Researcher: How can a small helical protein grip a site where oily side chains lie among charges of both signs? The target is a ubiquitin-like domain-containing protein from Vanilla planifolia.

Target sequence: MMDTFNVRVKVPRYSMQLHVPISEVDTVGVLKERIRANILGNLEQRPSEWPNVILGSLAVRFGYAEMEDQWTVKDYGLCDASEVEVAIRDEAGEASSSSMLKVVALVPVVKVERVGVEVRRDKMVCTLREQLQRLEREKVIRLPQNFIFLRKHDRKILREDFTFQEYELVDDEQIELFLVN

Starting minibinder: REERRRARRYRRRLRQLLLQAVQRIKSKPGPTRSDRELAAAIREELAELEREEEERERERERQ

Predicted complex (target, then binder):
């Protein structure tokens, strides 16, 4: 049985330090997934300070090298008490390489449910409504009847006849469904 | 051709929803500053939709 060890993880954006268990045979991709879960779990314990945080992609550095997902922890020489620094990338750095965008619809039913939807950047925002309606028809979600879309962070109204690209939305952008009834 | 028809349908629906959103905000007791700013932004979007429709009508001139 391969023993786990703890990597010390600094997340300067949230003034956070974590101890994340990992095995030397795990990939960096697995490490990033565990770091993400730990950050979110920690932030959930402080909702008044950091409500509903959405994390972009993680850049994990060991020394001066940014760790790539496909290599193992051992390939980078991490060991117990090794320290890595995590930067959260603005989605713009990754979005320029893809025609697809994943947005997070905040669907208010009993409580706000977070629904990830993948859309094409060059399509109109109305395609988000169409996809949510499809999910409702398939009984995957319950969807309010009348609403408009707001970009969550600044409450910008998203016109459904403009494209996602025209609003410069980033991966994991939160889109609020503002109920009108 | 199909995209133009789809866009027209969504612009009509959007206008309707924006009008309803303004009404909902106005019916809220004790609206906050954020509510007022949102209502103002919605009214601005409604005005923009109207200007765009007027421009489309002019482009469709009687010829």
């Amino acid at each position: 049985m391969m023993d786990t060890f703890n990597v010390r993880v600094k997340v300067p954006r949230y003034s956070m330090q974590l101890h994340v268990p990992i095995s030397e045979v795990d990939t960096v991709g697995v490490l990033k997934e565990r770091i993400r879960a730990n950050i979110l779990g920690n932030l959930e314990q402080r909702p008044s300070e950091w409500p509903n945080v959405i994390l972009g992609s993680l850049a994990v550095r060991f020394g001066y090298a940014e760790m790539e997902d496909q290599w193992t922890v051992k390939d980078y020489g991490l060991c117990d008490a090794s320290e890595v620094e995590v930067a959260i990338r603005d989605e713009a750095g990754e979005a320029s390489s893809s025609s697809m965008l994943k947005v997070v619809a905040l669907v208010p039913v009993v409580k706000v449910e977070r629904v990830g939807v993948e859309v094409r950047r060059d399509k109109m925002v109305c395609t988000l409504r169409e996809q949510l309606q499809r999910l409702e028809r398939e009984k995957v979600i319950r969807l309010p009847q009348n609403f408009i879309f707001l970009r969550k962070h600044d409450r910008k109204i998203l016109r459904e006849d403009f494209t996602f690209q025209e609003y410069e939305l980033v991966d994991d952008e939160q889109i609020e469904l503002f109920l009108v009834n | 051709r199909e995209e133009r028809r789809r866009a027209r349908r969504y612009r009509r629906r959007l206008r309707q929803l924006l009008l309803q959103a303004v009404q909902r905000i106005k019916s809220k007791p004790g609206p906050t500053r954020s509510d007022r700013e949102l209502a103002a932004a919605i009214r601005e979007e409604l005005a923009e939709l109207e200007r765009e429709e007027e421009e489309r009508e002019r482009e469709r001139e009687r010829q």

Modeller: It has to cover the nonpolar surface while accommodating the charges. The binder's two helices lie against the target's Ile148, Ile157 and Phe178, with Glu130, Arg159 and Asp161 nearby. All structures and shifts in binding here are computed, with no measurement behind them. Residues numbered above 100 are the target's, and the rest are the binder's. The template is the best design so far.

Researcher: What comes of arginine 13 to lysine, leucine 17 to isoleucine and isoleucine 42 to valine?

Modeller: The variant ranks lower. In the template, Arg13 hydrogen-bonds to Asn146, Leu17 touches Asn146 and Ile148, and Ile42 meets Ile157. These conservative substitutions leave no reliable placement, so their separate effects are unclear.

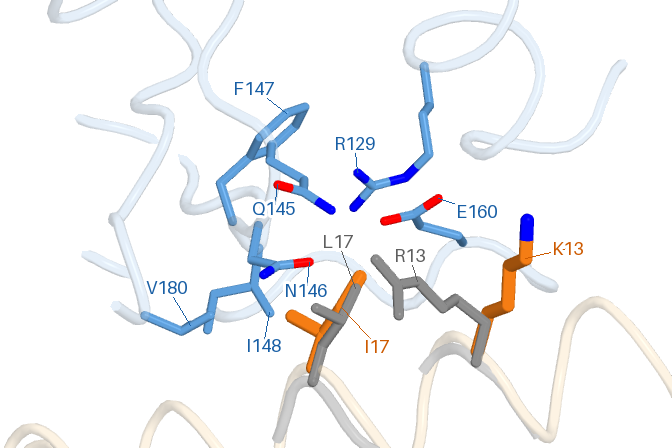
Leucine 17 to isoleucine and arginine 13 to lysine, overlaid on the template pose near Asn146 and Ile148, with old side chains gray, new ones orange and target residues blue. Throughout, dashed lines are the polar contacts of just the one model drawn; the text counts only contacts that most of the models share.

Researcher: And leucine 18 to tryptophan with glutamate 52 to isoleucine?

Modeller: Computed binding goes down sharply. Leu18 rests on Ile148, and Glu52 forms a salt bridge with Arg159. The variant's pose is uncertain, but added bulk and the missing charge could both hurt.

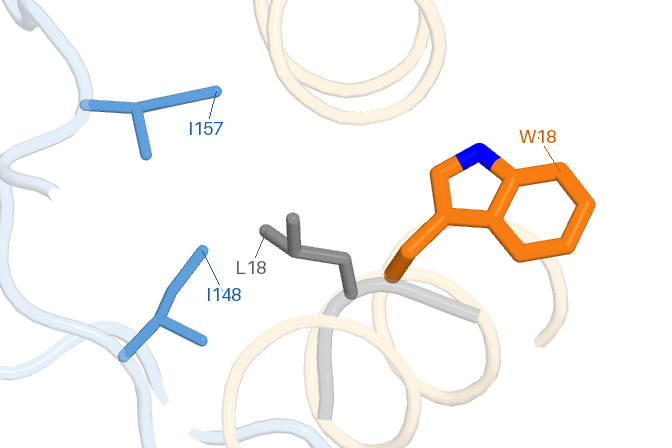
Leucine 18 to tryptophan, overlaid on the template pose beside Ile148 and Ile157.

Researcher: Tyrosine 10 to lysine with isoleucine 42 to threonine?

Modeller: This scores far below the template. Tyr10 lies against Cys126 and hydrogen-bonds to Glu130, while Ile42 covers Ile157. No dependable pose emerges; both substitutions plausibly sacrifice nonpolar packing.

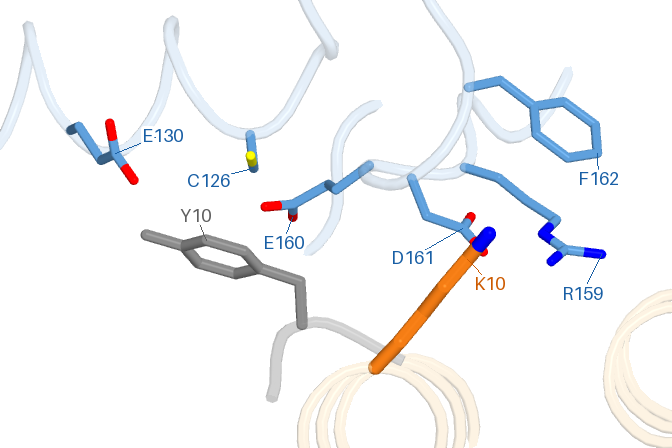
Tyrosine 10 to lysine, overlaid on the template pose near Cys126 and Glu130.

Researcher: What about arginine 6 to tyrosine, tyrosine 10 to phenylalanine and isoleucine 25 to leucine?

Modeller: Predicted binding is essentially unchanged, and the template stays. Tyr6 only grazes Glu130, where arginine makes a salt bridge. Phe10 loses its hydrogen bond but still meets Cys126, and Leu25 keeps the contact with Phe178. The bonds to Glu130 seem dispensable in this combination.

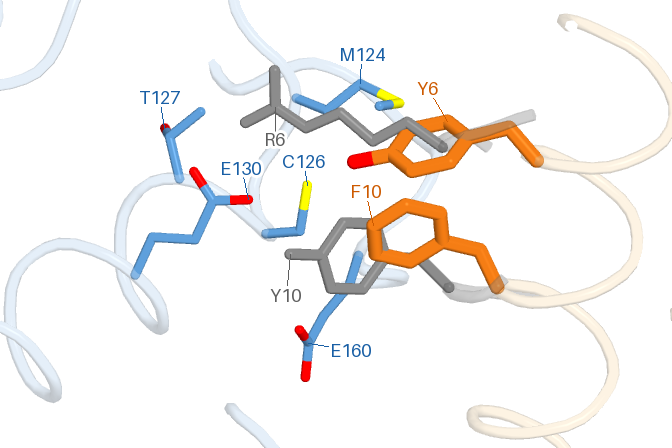
Tyrosine 10 to phenylalanine and arginine 6 to tyrosine near Cys126 and Glu130.

Researcher: Glutamate 3 to aspartate with leucine 18 to isoleucine?

Modeller: The pair comes out far behind in the prediction, without a trustworthy pose. Glu3 has no lasting target contact, so suspicion falls on position 18, where branching nearer the backbone may spoil the fit against Ile148.

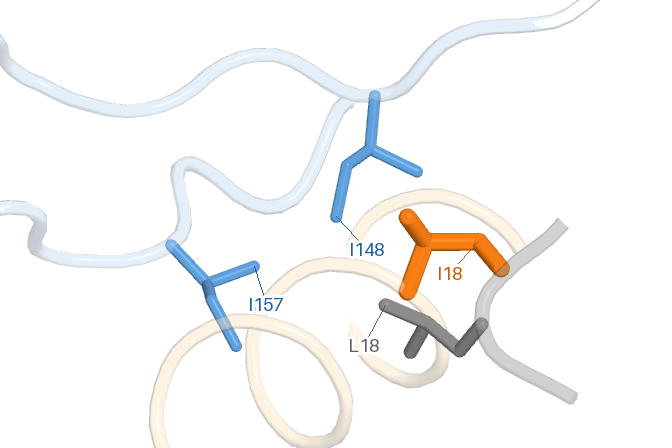
Leucine 18 to isoleucine, overlaid on the template pose beside Ile148 and Ile157.

Researcher: How do alanine 41 to lysine and glutamate 52 to leucine fare?

Modeller: They rank lower. Ala41 only brushes Ile157, and the variant's arrangement is uncertain. Leucine cannot pair with Arg159 as glutamate does, and lysine adds positive charge near an already basic strand.

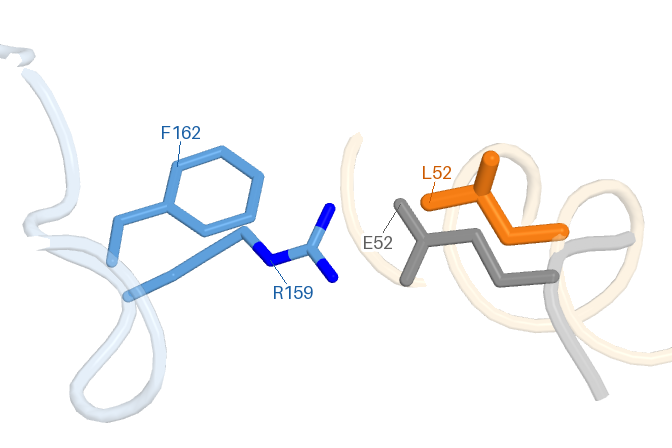
Glutamate 52 to leucine near Arg159 and Phe162.

Researcher: Arginine 13 to glutamine with leucine 18 to phenylalanine?

Modeller: Predicted binding is greatly reduced, and the binder has no convincing placement. Glutamine may not reach Asn146 as arginine does, and a rigid ring may fit poorly against Ile148.

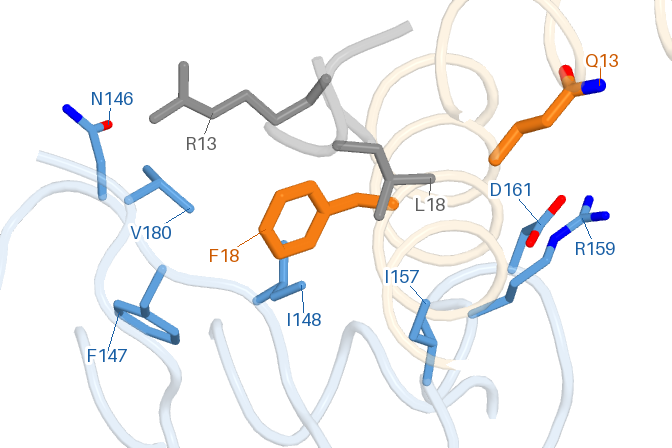
Leucine 18 to phenylalanine and arginine 13 to glutamine, overlaid on the template pose near Ile148 and Asn146.

Researcher: And tyrosine 10 to phenylalanine with leucine 18 to phenylalanine?

Modeller: That also ranks far lower, with an unresolved pose. Phe10 is tolerated in the earlier neutral variant, so replacing Leu18 against Ile148 is the likelier cause.

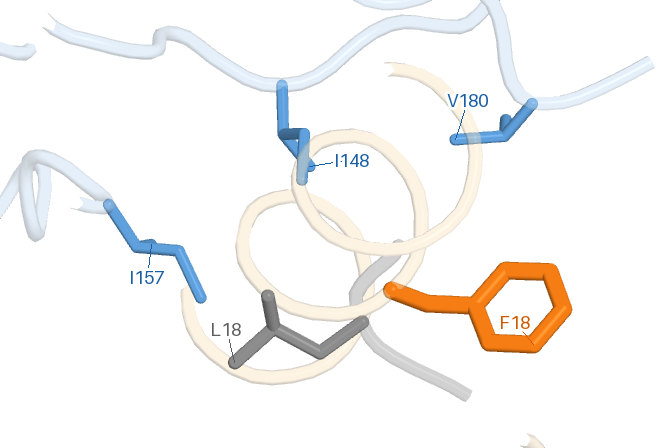
Leucine 18 to phenylalanine, overlaid on the template pose near Ile148, Ile157 and Val180.

Researcher: What about glutamate 3 to aspartate with leucine 14 to histidine?

Modeller: Computed binding goes up, and this variant becomes the template. Asp3 still has no steady partner. His14 lies against Arg159 as leucine does, and its flat, polar ring may suit that charged neighborhood better. Elsewhere, Arg11 gains a salt bridge with Asp161, Ala7 meets Met124, and Glu52 is no longer close to Asp161's like charge.

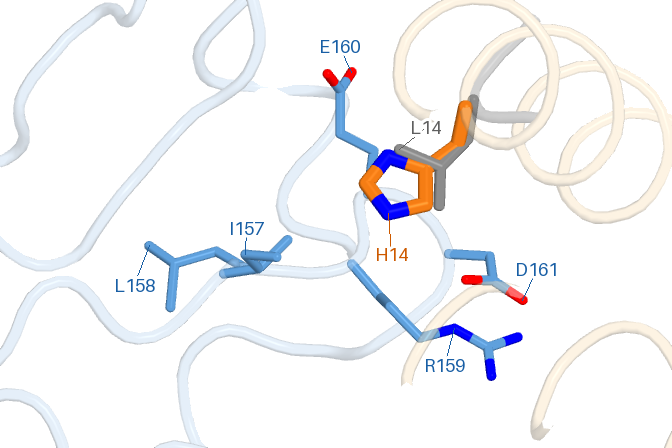
Leucine 14 to histidine beside Arg159, Glu160 and Asp161.

Researcher: Glutamate 45 to aspartate with glutamate 52 to glutamine?

Modeller: The variant scores well below the template, by a large margin. The shorter Asp45 nearly loses Ile157, and Gln52 offers Arg159 a hydrogen bond in place of a salt bridge. Reach and charge may both matter.

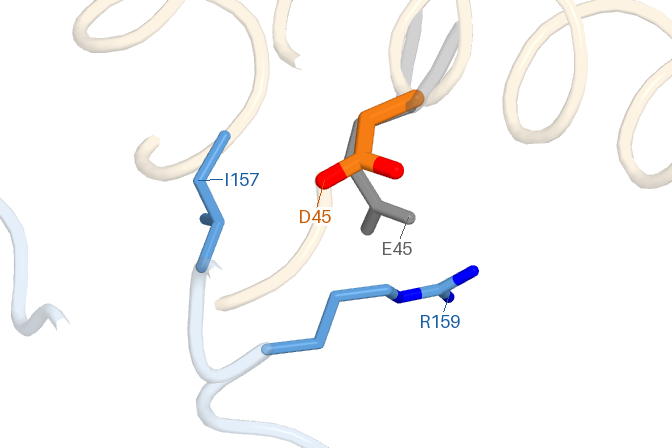
Glutamate 45 to aspartate near Ile157 and Arg159.

Researcher: Alanine 41 to glutamine with leucine 49 to isoleucine?

Modeller: Predicted binding is improved, and both substitutions carry forward. Where alanine hardly reaches Ile157, Gln41 packs against Lys156 and Ile157 and hydrogen-bonds to the backbone of Arg155 and Ile157. Ile49 keeps leucine's contact with Arg159, and Glu52 nears Asp161 again. The new backbone bonds are a plausible explanation, though neither substitution appears alone.

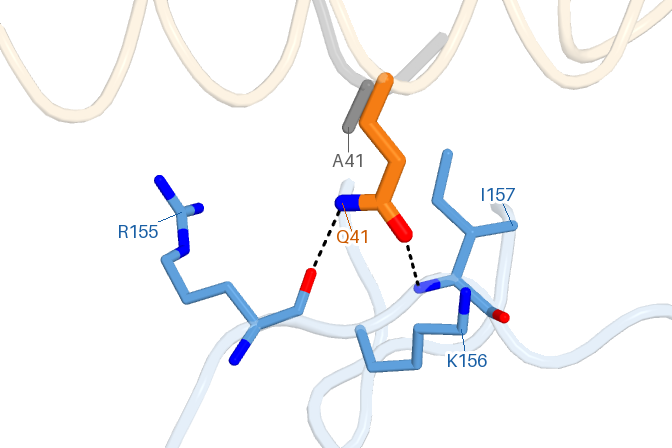
Alanine 41 to glutamine beside Arg155, Lys156 and Ile157.

Researcher: What follows from arginine 6 to glutamine and glutamine 20 to serine?

Modeller: They come out behind in the prediction. Gln6 still touches Met124 but trades the Glu130 salt bridge for a hydrogen bond. Ser20 retains Val180, while Leu17 loses Ile148. Since an earlier variant gives up that salt bridge harmlessly, the lost packing may matter more.

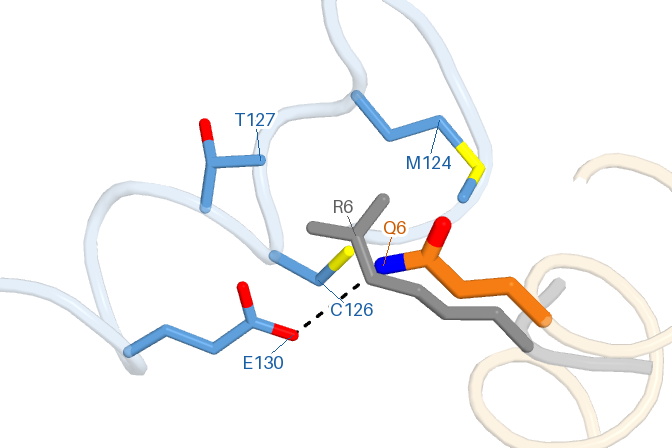
Arginine 6 to glutamine near Met124 and Glu130.

Researcher: Leucine 17 to phenylalanine with glutamine 41 to asparagine?

Modeller: This ranks lower. Phe17 adds Arg129 and Val180 to leucine's contacts, but Asn41 loses the backbone hydrogen bonds and scarcely reaches the strand. Being one carbon shorter probably costs more than the ring supplies.

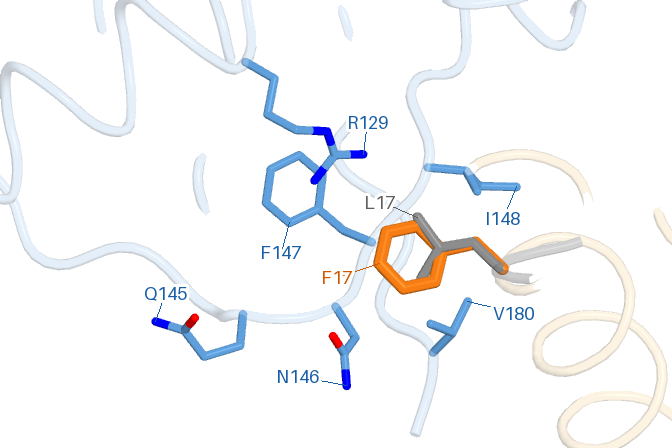
Leucine 17 to phenylalanine near Arg129, Asn146, Ile148 and Val180.

Researcher: Leucine 18 to aspartate with glutamate 45 to glycine?

Modeller: Computed binding goes down steeply, leaving no credible pose. In this template, Leu18 touches Ile148 and Ile157, an unfriendly setting for a charge. Glu45 pairs with Lys156 and lies against Ile157 and Arg159; glycine removes that side chain and may loosen the helix.

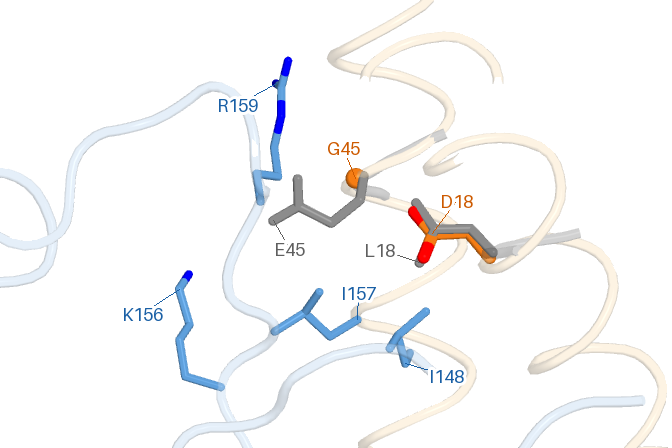
Glutamate 45 to glycine and leucine 18 to aspartate near Ile148, Lys156, Ile157 and Arg159.

Researcher: Arginine 24 to histidine with glutamate 52 to tyrosine?

Modeller: The variant falls far behind in the prediction. His24 meets Phe178 but gives up arginine's contact with Val180 and its hydrogen bond to the Leu179 backbone. Tyr52 finds no steady partner, and Arg11 comes near the like-charged Arg159. Losing two polar anchors probably explains much of the drop.

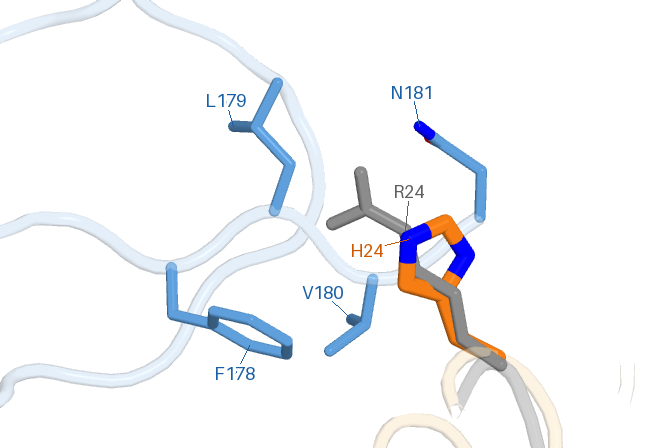
Arginine 24 to histidine near Phe178, Leu179 and Val180.

Researcher: Leucine 17 to arginine, alanine 21 to leucine and serine 34 to lysine?

Modeller: Together they score above the template and replace it. Arg17 keeps Ile148, adds Val180 and hydrogen-bonds to Asn146, as Gln20 now does too. Leu21 adds Ile148 to alanine's contacts with Phe178 and Val180. These gains apparently outweigh the costs: Lys34 loses serine's hydrogen bond to Arg155, Leu18 leaves Ile148, and Ile25 leaves Phe178. Arg17 also takes over from Arg13 near the like-charged Arg129, and Arg11 nears Arg159.

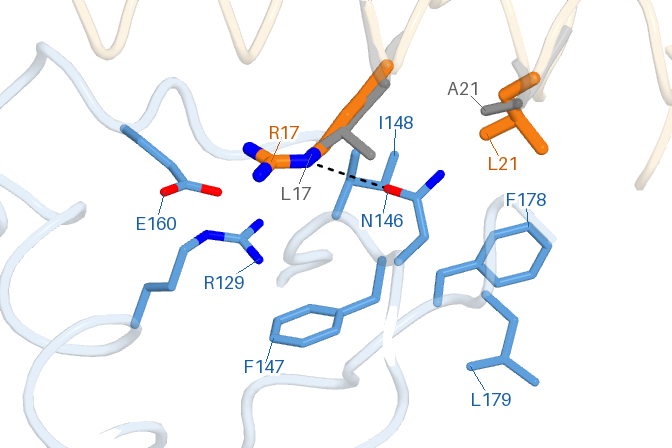
Leucine 17 to arginine and alanine 21 to leucine near Arg129, Asn146, Ile148 and Phe178.

Researcher: Leucine 18 to phenylalanine with glutamate 52 to alanine?

Modeller: Predicted binding is sharply reduced, and the pose is unreliable. The ring may crowd Ile157, now Leu18's partner, while alanine cannot form the salt bridge with Arg159.

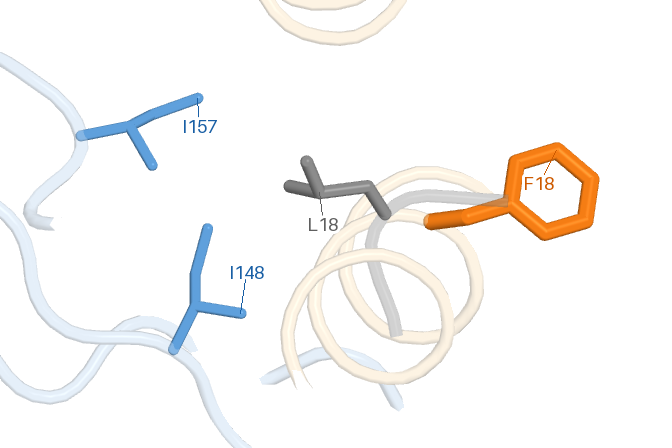
Leucine 18 to phenylalanine, overlaid on the template pose beside Ile148 and Ile157.

Researcher: Which design is best overall?

Modeller: The template carrying Asp3, His14, Arg17, Leu21, Lys34, Gln41 and Ile49. It ranks far higher than the start, with a confidently predicted interface.

Final sequence: REDRRRARRYRRRHRQRLLQLVQRIKSKPGPTRKDRELAAQIREELAEIEREEEERERERERQ

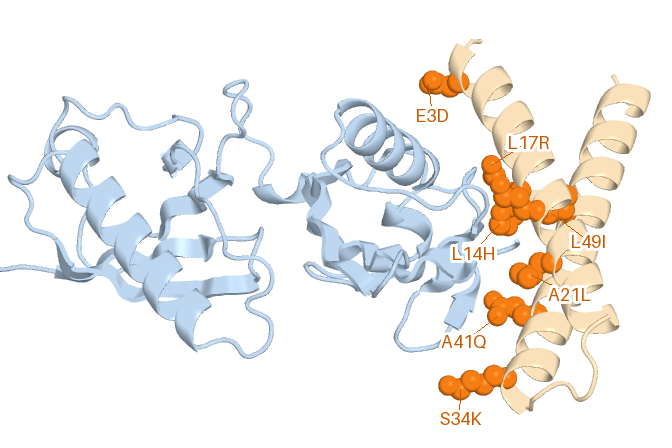
The final complex, with the target pale blue, the binder pale orange and side chains that differ from the start as orange spheres.

Researcher: So what does this target want from a binder?

Modeller: The predictions favor a leucine core at positions 18, 21 and 38, covering Ile148, Ile157 and Phe178. Around it they favor long polar side chains: Gln41 and Arg24 bonding to the target's backbone, Arg17 and Gln20 to Asn146, and Glu45, Glu52 and Arg11 pairing with Lys156, Arg159 and Asp161 respectively. His14 and Ile49 lie against Arg159, and an aromatic ring at position 10 covers Cys126.

They disfavor shortening residues 41 or 45, removing the charge at 52, and replacing Leu18, even with isoleucine. Because the substitutions always come in groups, these preferences for individual positions remain inferences.